Q: The target is small ribosomal subunit protein bS6 from Clostridia, possibly just one domain of it: MNKYELAMILSPVLDEEGRVEEVAKIQATLERFGAKIEKVDDWGKRKLAYEIKKVNEGFYSFTAFEAPADAPAEIESRMRIMENVLRYLIIRKEA

The starting binder is a nanobody: EVQLVESGGGVVQPGGSLRLSCVASRITVSTSSMAWYRQTPGNQRDWLATIYTGGATRYADSVKGRFTVSRDNAKNTVYLQMNSLRPEDTALYYCRDYFDDYWGQGTLVTVSS

Predicted structure:
């Protein structure tokens, strides 16, 4: 089991319910691939350093989790097709 | 297939309290993201509360401080504790599983003097 952080930016068109829904679905995806979620940290709407998918702002969310070493690739393949996720990045943290 | 069965609805006076239950089958609530919604005739379902897989909770502003979502893993059940009920809380209440997008049949809550 390794420690990871998922950083993601959600579409600025989402209302509160929409953002909660995306986070809930992502957490279910993490659990399906063997992740144990430690913390979710929502930073709210932030201006982006550059335009992504024709928008210049988005909602930042950070999820700390532990998972098997092969889980990040599976999680990323699922997140790649989520239209309301503007950007995601999984970073391995030191044990 | 996943089944979600809501119960605990009924008639209650303003200011009263009620606890709704959502019993799940074929999913494990402790590793699921679950939510409560309500609906009045002619309107969309309104989101009320969510409990994430990790146990963190989120609430709509209209119910924050009055409603509490929780779960009992041993009974595979999600609860909605509703306090300080108002006539505008009268609705059909649903639970939802986010992963497969299942919904229950609903339980009716009537708040009337």
């Amino acid at each position: 089991m390794n420690k990871y952080e998922l950083a993601m930016i959600l579409s600025p068109v989402l209302d509160e319910e929409g953002r909660v829904e995306e986070v809930a679905k992502i957490q279910a995806t993490l659990e399906r691939f063997g992740a144990k979620i430690e913390k979710v940290d929502d930073w709210g709407k932030r201006k982006l350093a550059y335009e992504i998918k024709k928008v210049n702002e988005g909602f930042y969310s950070f999820t700390a989790f532990e998972a098997p070493a092969d889980a990040p690739a599976e999680i990323e393949s699922r997140m790649r097709i989520m239209e309301n996720v503007l950007r995601y990045l999984i970073i391995r943290k030191e044990a | 297939e996943v089944q979600l069965v809501e119960s605990g609805g009924g008639v209650v006076q303003p200011g009263g309290s009620l606890r709704l239950s959502c019993v799940a089958s074929r999913i494990t609530v402790s590793t699921s993201s679950m939510a409560w919604y309500r609906q009045t005739p002619g309107n969309q379902r309104d989101w009320l509360a969510t409990i994430y897989t990790g146990g963190a909770t989120r609430y709509a502003d209209s119910v924050k401080g009055r409603f509490t979502v929780s779960r009992d893993n041993a009974k595979n059940t999600v609860y909605l504790q509703m306090n300080s009920l108002r006539p505008e809380d009268t609705a059909l209440y649903y639970c939802r599983d986010y992963f497969d997008d299942y919904w229950g049949q609903g339980t009716l809550v009537t708040v009337s003097s």

Numbering runs sequentially along each chain, with no antibody scheme. Where does the nanobody sit?

A: On a target helix running roughly from E17 to R32, beside a strand that includes I37 and V40. Binder S33, Y52 and Y98 gather around target A24, binder F99 lies against target A28 and R32, and binder R96 forms a salt bridge with target E21. Every structure and outcome here comes from a prediction model, not from a laboratory.

Q: What does S to F at position 33, in the binder's CDR1, do?

A: Predicted binding is far weaker. The serine sits against target A24 and hydrogen-bonds to its backbone, whereas the mutant has no reliable placement. A phenyl ring cannot make that bond and probably lacks room so near the helix.

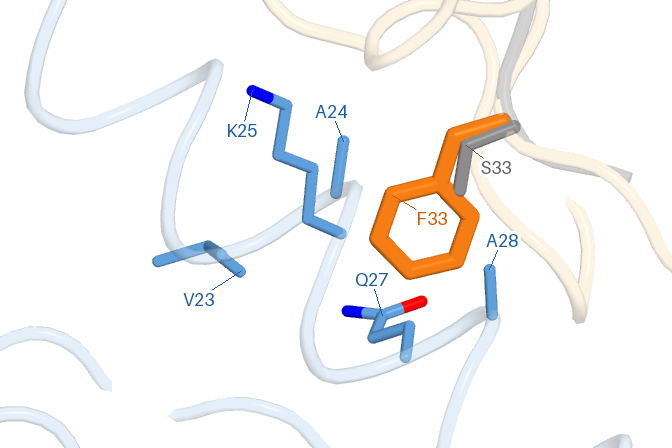
S to F at position 33, overlaid on the earlier pose near target A24 and Q27, with the old side chain gray, the new one orange and target residues blue. The close-ups each come from a single predicted structure, whose polar contacts are dashed; only those that persist from model to model count as bonds in the text.

Q: And F to Y at position 99, in CDR3?

A: Predicted binding is stronger, and this mutant becomes the template, the design that further mutations build on. The ring still rests on target A28 and R32, and the residue adds a backbone hydrogen bond to R32. Binder S33 also trades its bond to A24 for one to target Q27. The gain may reflect this resettling more than the added hydroxyl itself.

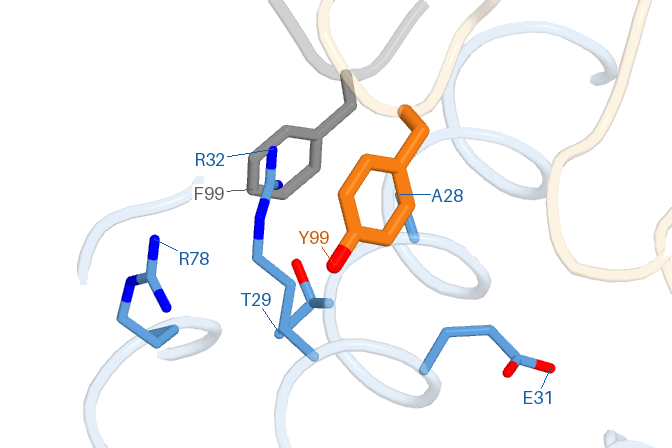
F to Y at position 99, with target A28, E31 and R32.

Q: What about S to M at position 33, Y to D at 52 and Y to R at 98 together?

A: Modelled binding is much weaker, with no dependable pose. In the template, binder Y52 in CDR2 covers target V20, V23, A24 and Q27, Y98 covers E21 and A24, and S33 bonds to Q27. Charged side chains probably suit this largely nonpolar patch poorly, but the mutations cannot be judged separately.

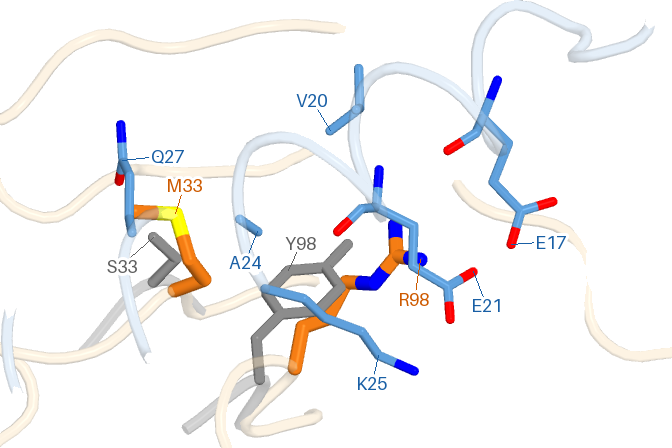
Y to R at position 98 and S to M at 33, overlaid on the earlier pose near target E21, A24 and Q27.

Q: How about Y to L at position 52, Y to D at 59 and D to N at 100?

A: This mutant is predicted to bind more weakly. Leucine keeps target V23, A24 and Q27 but loses V20. Neutral N100 gives up the salt bridge that D100 makes with target R32, while position 59 only grazes target E16 either way. Either loss could contribute.

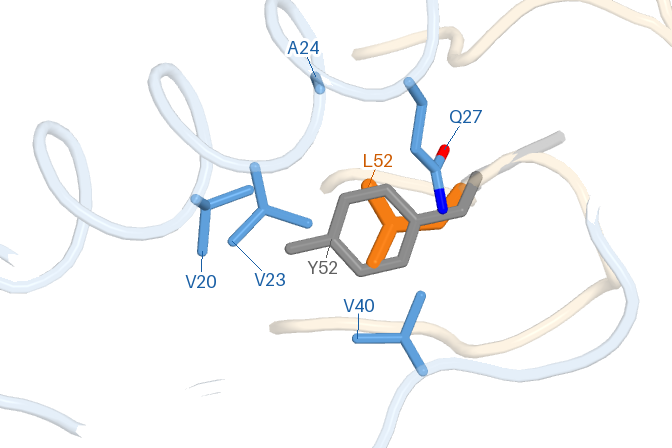
Y to L at position 52, with target V20, V23, A24 and Q27.

Q: What happens with T to S at position 53, in CDR2?

A: The prediction is stronger binding, so the template now carries S53. Threonine leans on target E31 and I37 and bonds to Q27 through its own backbone. Serine makes side-chain hydrogen bonds to Q27 and E31. Shedding the methyl group may let the hydroxyl settle more comfortably between them.

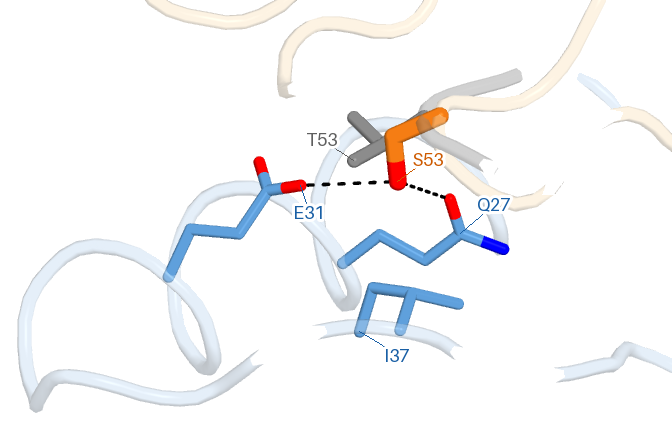
T to S at position 53, with target Q27, E31 and I37.

Q: Take S to A at position 32, S to D at 33 and G to S at 54.

A: Far weaker binding is predicted, and the model cannot place the nanobody with confidence. Binder S32 and G54 only skim the target, whereas S33 touches A24 and bonds to Q27. That makes the aspartate, a new charge beside an acidic helix, a plausible but unproven cause.

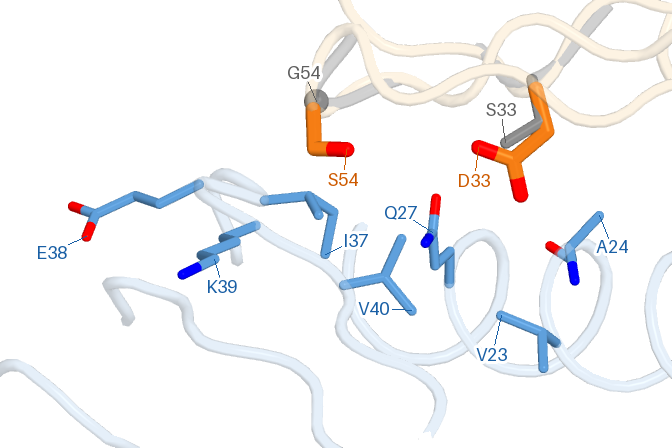
S to D at position 33 and G to S at 54, overlaid on the earlier pose near target A24, Q27 and I37.

Q: And S to T at position 53, G to S at 54 and Y to R at 99?

A: Computed binding is much weaker. T53 bonds to target Q27 and E31 here, so those bonds are not unique to serine, and S54 merely brushes the strand. R99 keeps the backbone bond to target R32 but loses the ring's contact with A28, E31 and R32. That loss, with a positive charge placed near R32, may account for part of the drop.

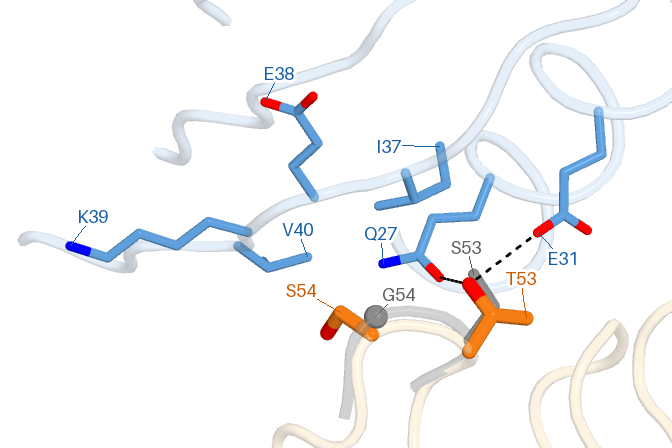
S to T at position 53 and G to S at 54, with target Q27, E31 and I37 through V40.

Q: What does Y to W at position 52 do alone?

A: It gives weaker predicted binding. Tryptophan touches the same target residues as tyrosine, V20, V23, A24, Q27 and V40, and even adds a hydrogen bond to the backbone of V20. The contacts do not explain this result.

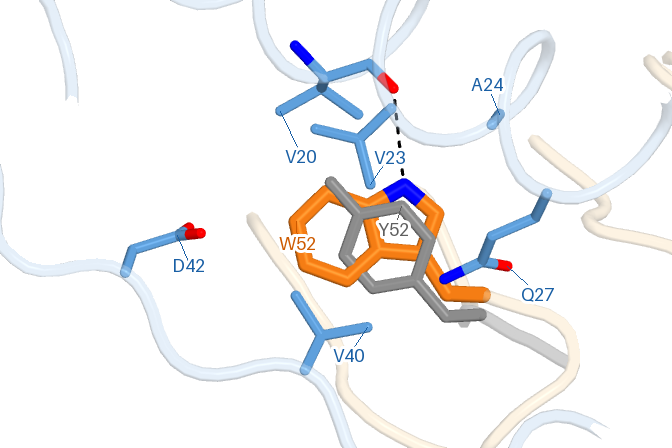
Y to W at position 52, with target V20, V23, A24, Q27 and V40.

Q: How do S to A at position 32, S to G at 53 and Y to L at 99 fare?

A: Predicted binding is weaker by a wide margin. Glycine has no hydroxyl, so the bonds from position 53 to target Q27 and E31 vanish. Leucine still meets target A28 and R32 but loses E31 and the backbone bond to R32. Binder S33 also lets go of Q27, while position 32 stays peripheral. The combined loss of hydrogen bonds is a likely reason.

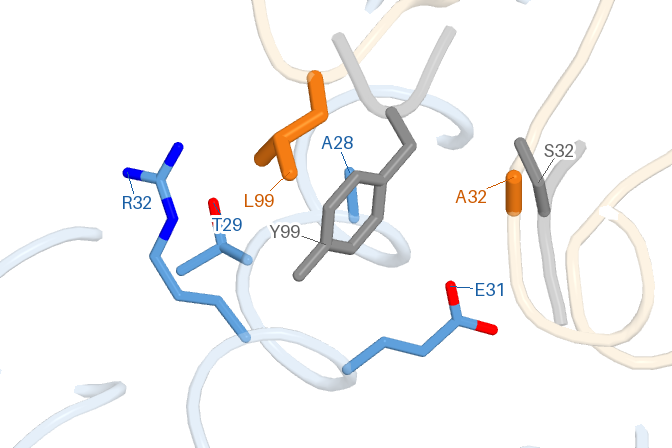
Y to L at position 99 and S to A at 32, with target A28, E31 and R32.

Q: What about S to D at position 33 by itself?

A: Binding is predicted to be far weaker, and the nanobody adopts a different pose. Instead of meeting target A24 and Q27, the aspartate pairs with target R87 and touches L89. This suggests the original site accommodates it poorly, and a salt bridge elsewhere does not compensate.

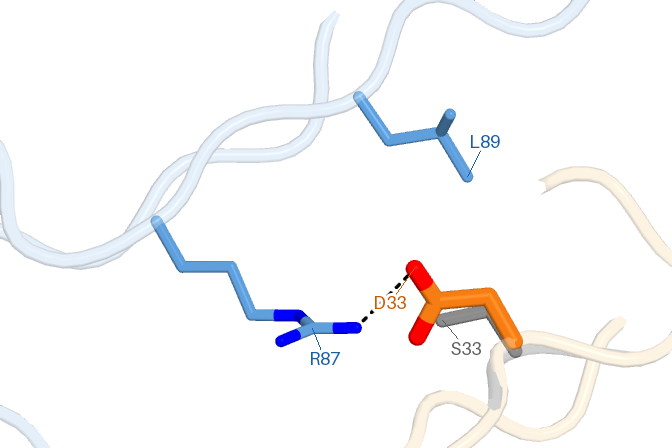
S to D at position 33 near target R87 and L89, with the earlier binder overlaid on the new pose.

Q: Consider T to K at position 31, Y to V at 52 and R to N at 58.

A: Predicted binding is stronger, and all three mutations enter the template. The pose shifts. Where Y52 spreads over the helix and target V40, the compact V52 rests on I37 in the strand. Binder N58 bonds to the backbone of V40, replacing the arginine's contact with target V20 and its salt bridge to D42. Position 31 remains marginal.

Binder S33 moves from target Q27 to E31, bonding through both side chain and backbone, and S53 adds a backbone bond to E31. Framework Y37 and W47 lose their respective contacts with target E17 and E16. The closer hold on E31 and the strand may outweigh these losses, though no single mutation can take the credit.

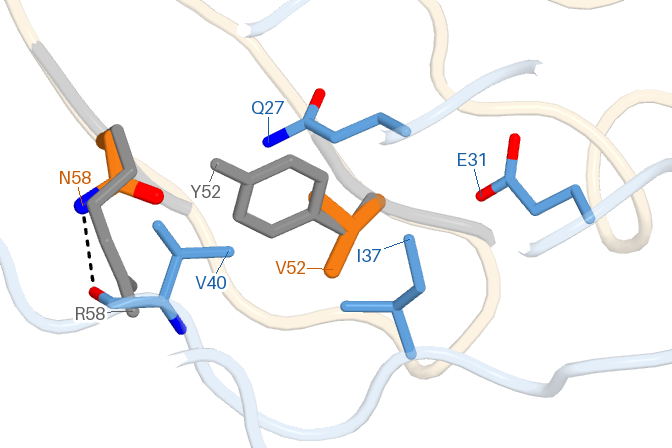
Y to V at position 52 and R to N at 58 near target E31, I37 and V40, with the earlier binder overlaid on the new pose.

Q: What comes of Y to L at position 98?

A: Much weaker binding is expected, and no trustworthy pose emerges. The tyrosine lies against target A24, whose tiny side chain leaves a flat spot on the helix. A broad ring probably covers it in a way that branched leucine cannot.

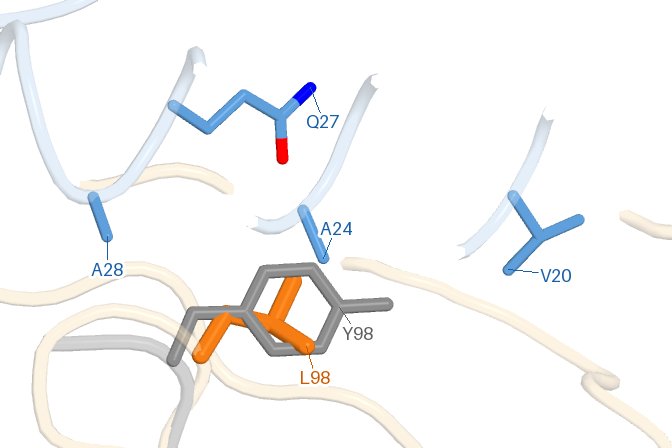
Y to L at position 98, overlaid on the earlier pose near target V20, A24 and A28.

Q: And S to G at position 32?

A: Modelled binding is weaker. Both residues make only glancing contact with target E31, so the contacts offer no explanation. Glycine might loosen the loop that positions binder S33.

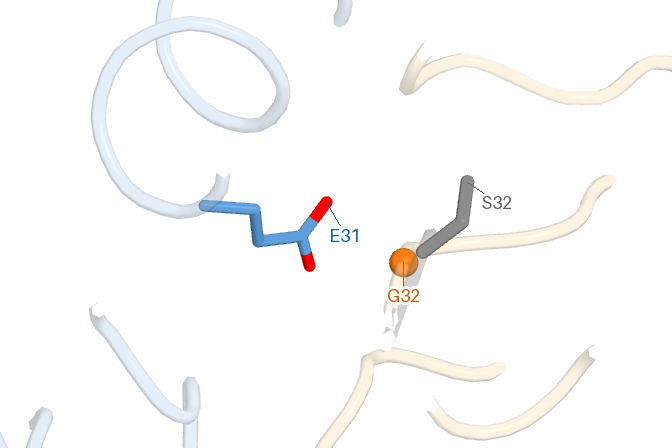
S to G at position 32, with target E31.

Q: What about S to T at position 33, V to Y at 52 and Y to V at 99?

A: The prediction is far weaker binding. T33 preserves the bonds to target E31, and Y52 reaches Q27, I37 and V40. V99 touches A28 and keeps its backbone bond to R32, but loses the ring's cover of E31 and R32. Binder N58 releases V40, and although binder Y37 gains a bond to target E21, binder D61 approaches the similarly charged target E16. The blame cannot be pinned on one mutation.

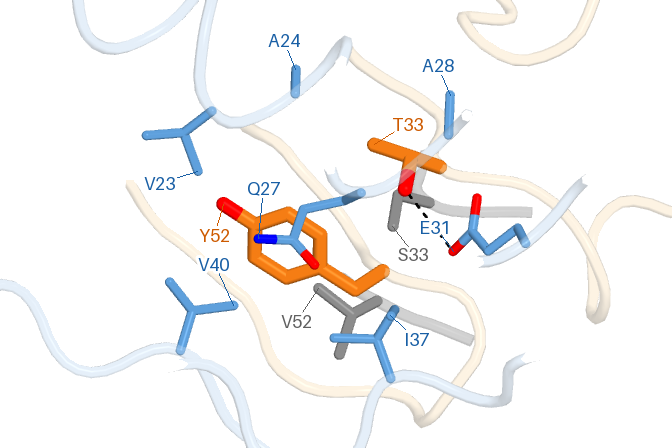
V to Y at position 52 and S to T at 33, with target Q27, E31, I37 and V40.

Q: How does S to Y at position 33 fare?

A: Predicted binding is much weaker, with no convincing placement. Serine holds target E31 at close range. Tyrosine also has a hydroxyl, but carries it on a long ring that probably cannot fit the same space.

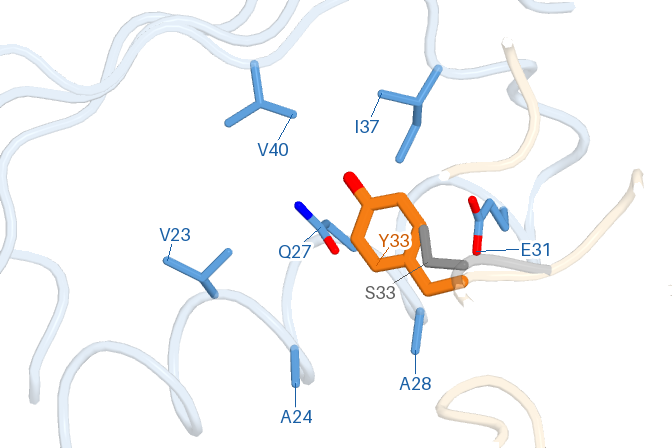
S to Y at position 33, overlaid on the earlier pose near target Q27, A28 and E31.

Q: And S to H at position 53?

A: Binding comes out far weaker in the prediction, and the pose is uncertain. The serine links helix and strand, hydrogen-bonding to target E31 and the backbone of I37. An imidazole ring is likely too bulky for that gap.

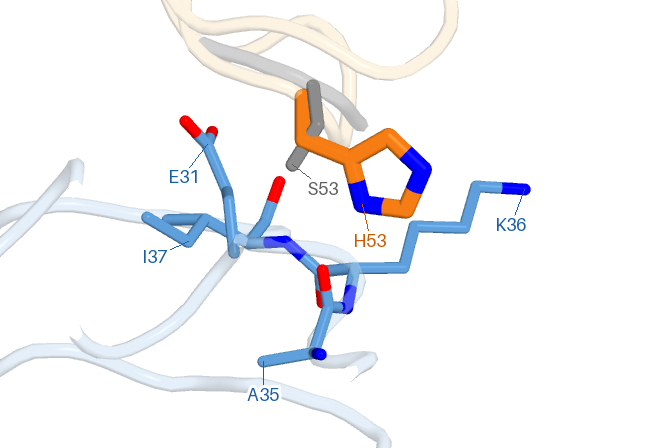
S to H at position 53, overlaid on the earlier pose near target E31, K36 and I37.

Q: What does S to N at position 33 do?

A: Much weaker binding is predicted, without a reliable pose. Asparagine can donate hydrogen bonds, but its larger amide probably cannot reproduce the serine's close fit with target E31.

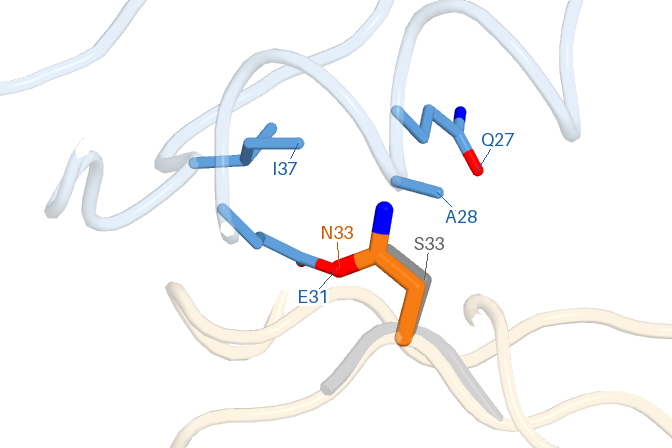
S to N at position 33, overlaid on the earlier pose near target Q27, E31 and I37.

Q: Which design is best overall?

A: The template carrying K31, V52, S53, N58 and Y99. Its modelled interface is confident, and its predicted binding is far stronger than the starting nanobody's: EVQLVESGGGVVQPGGSLRLSCVASRITVSKSSMAWYRQTPGNQRDWLATIVSGGATNYADSVKGRFTVSRDNAKNTVYLQMNSLRPEDTALYYCRDYYDDYWGQGTLVTVSS

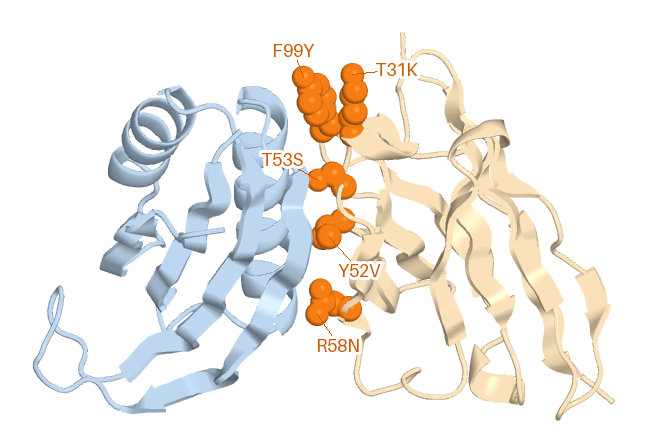
The final complex, with the target pale blue, the binder pale orange and side chains that differ from the start as orange spheres.

Q: What does this target want from a binder?

A: The predictions favor small hydroxyl side chains around target E31, supplied by binder S33 and S53. They favor tyrosines at 98, over target A24, and at 99, over E31 and R32. Along the target strand, V52 against I37, G54 bonded to the I37 backbone and N58 bonded to the V40 backbone work as a set, though their separate worth is unknown. Binder W47 covers target V20, while R96 and D100 form salt bridges with target E21 and R32.

The predictions argue against bulk or negative charge at 33, histidine at 53, tryptophan at 52, glycine at 32 and leucine at 98. Every mutant lacking a ring at 99 also has much weaker predicted binding, but always alongside other mutations, so that warning is less certain.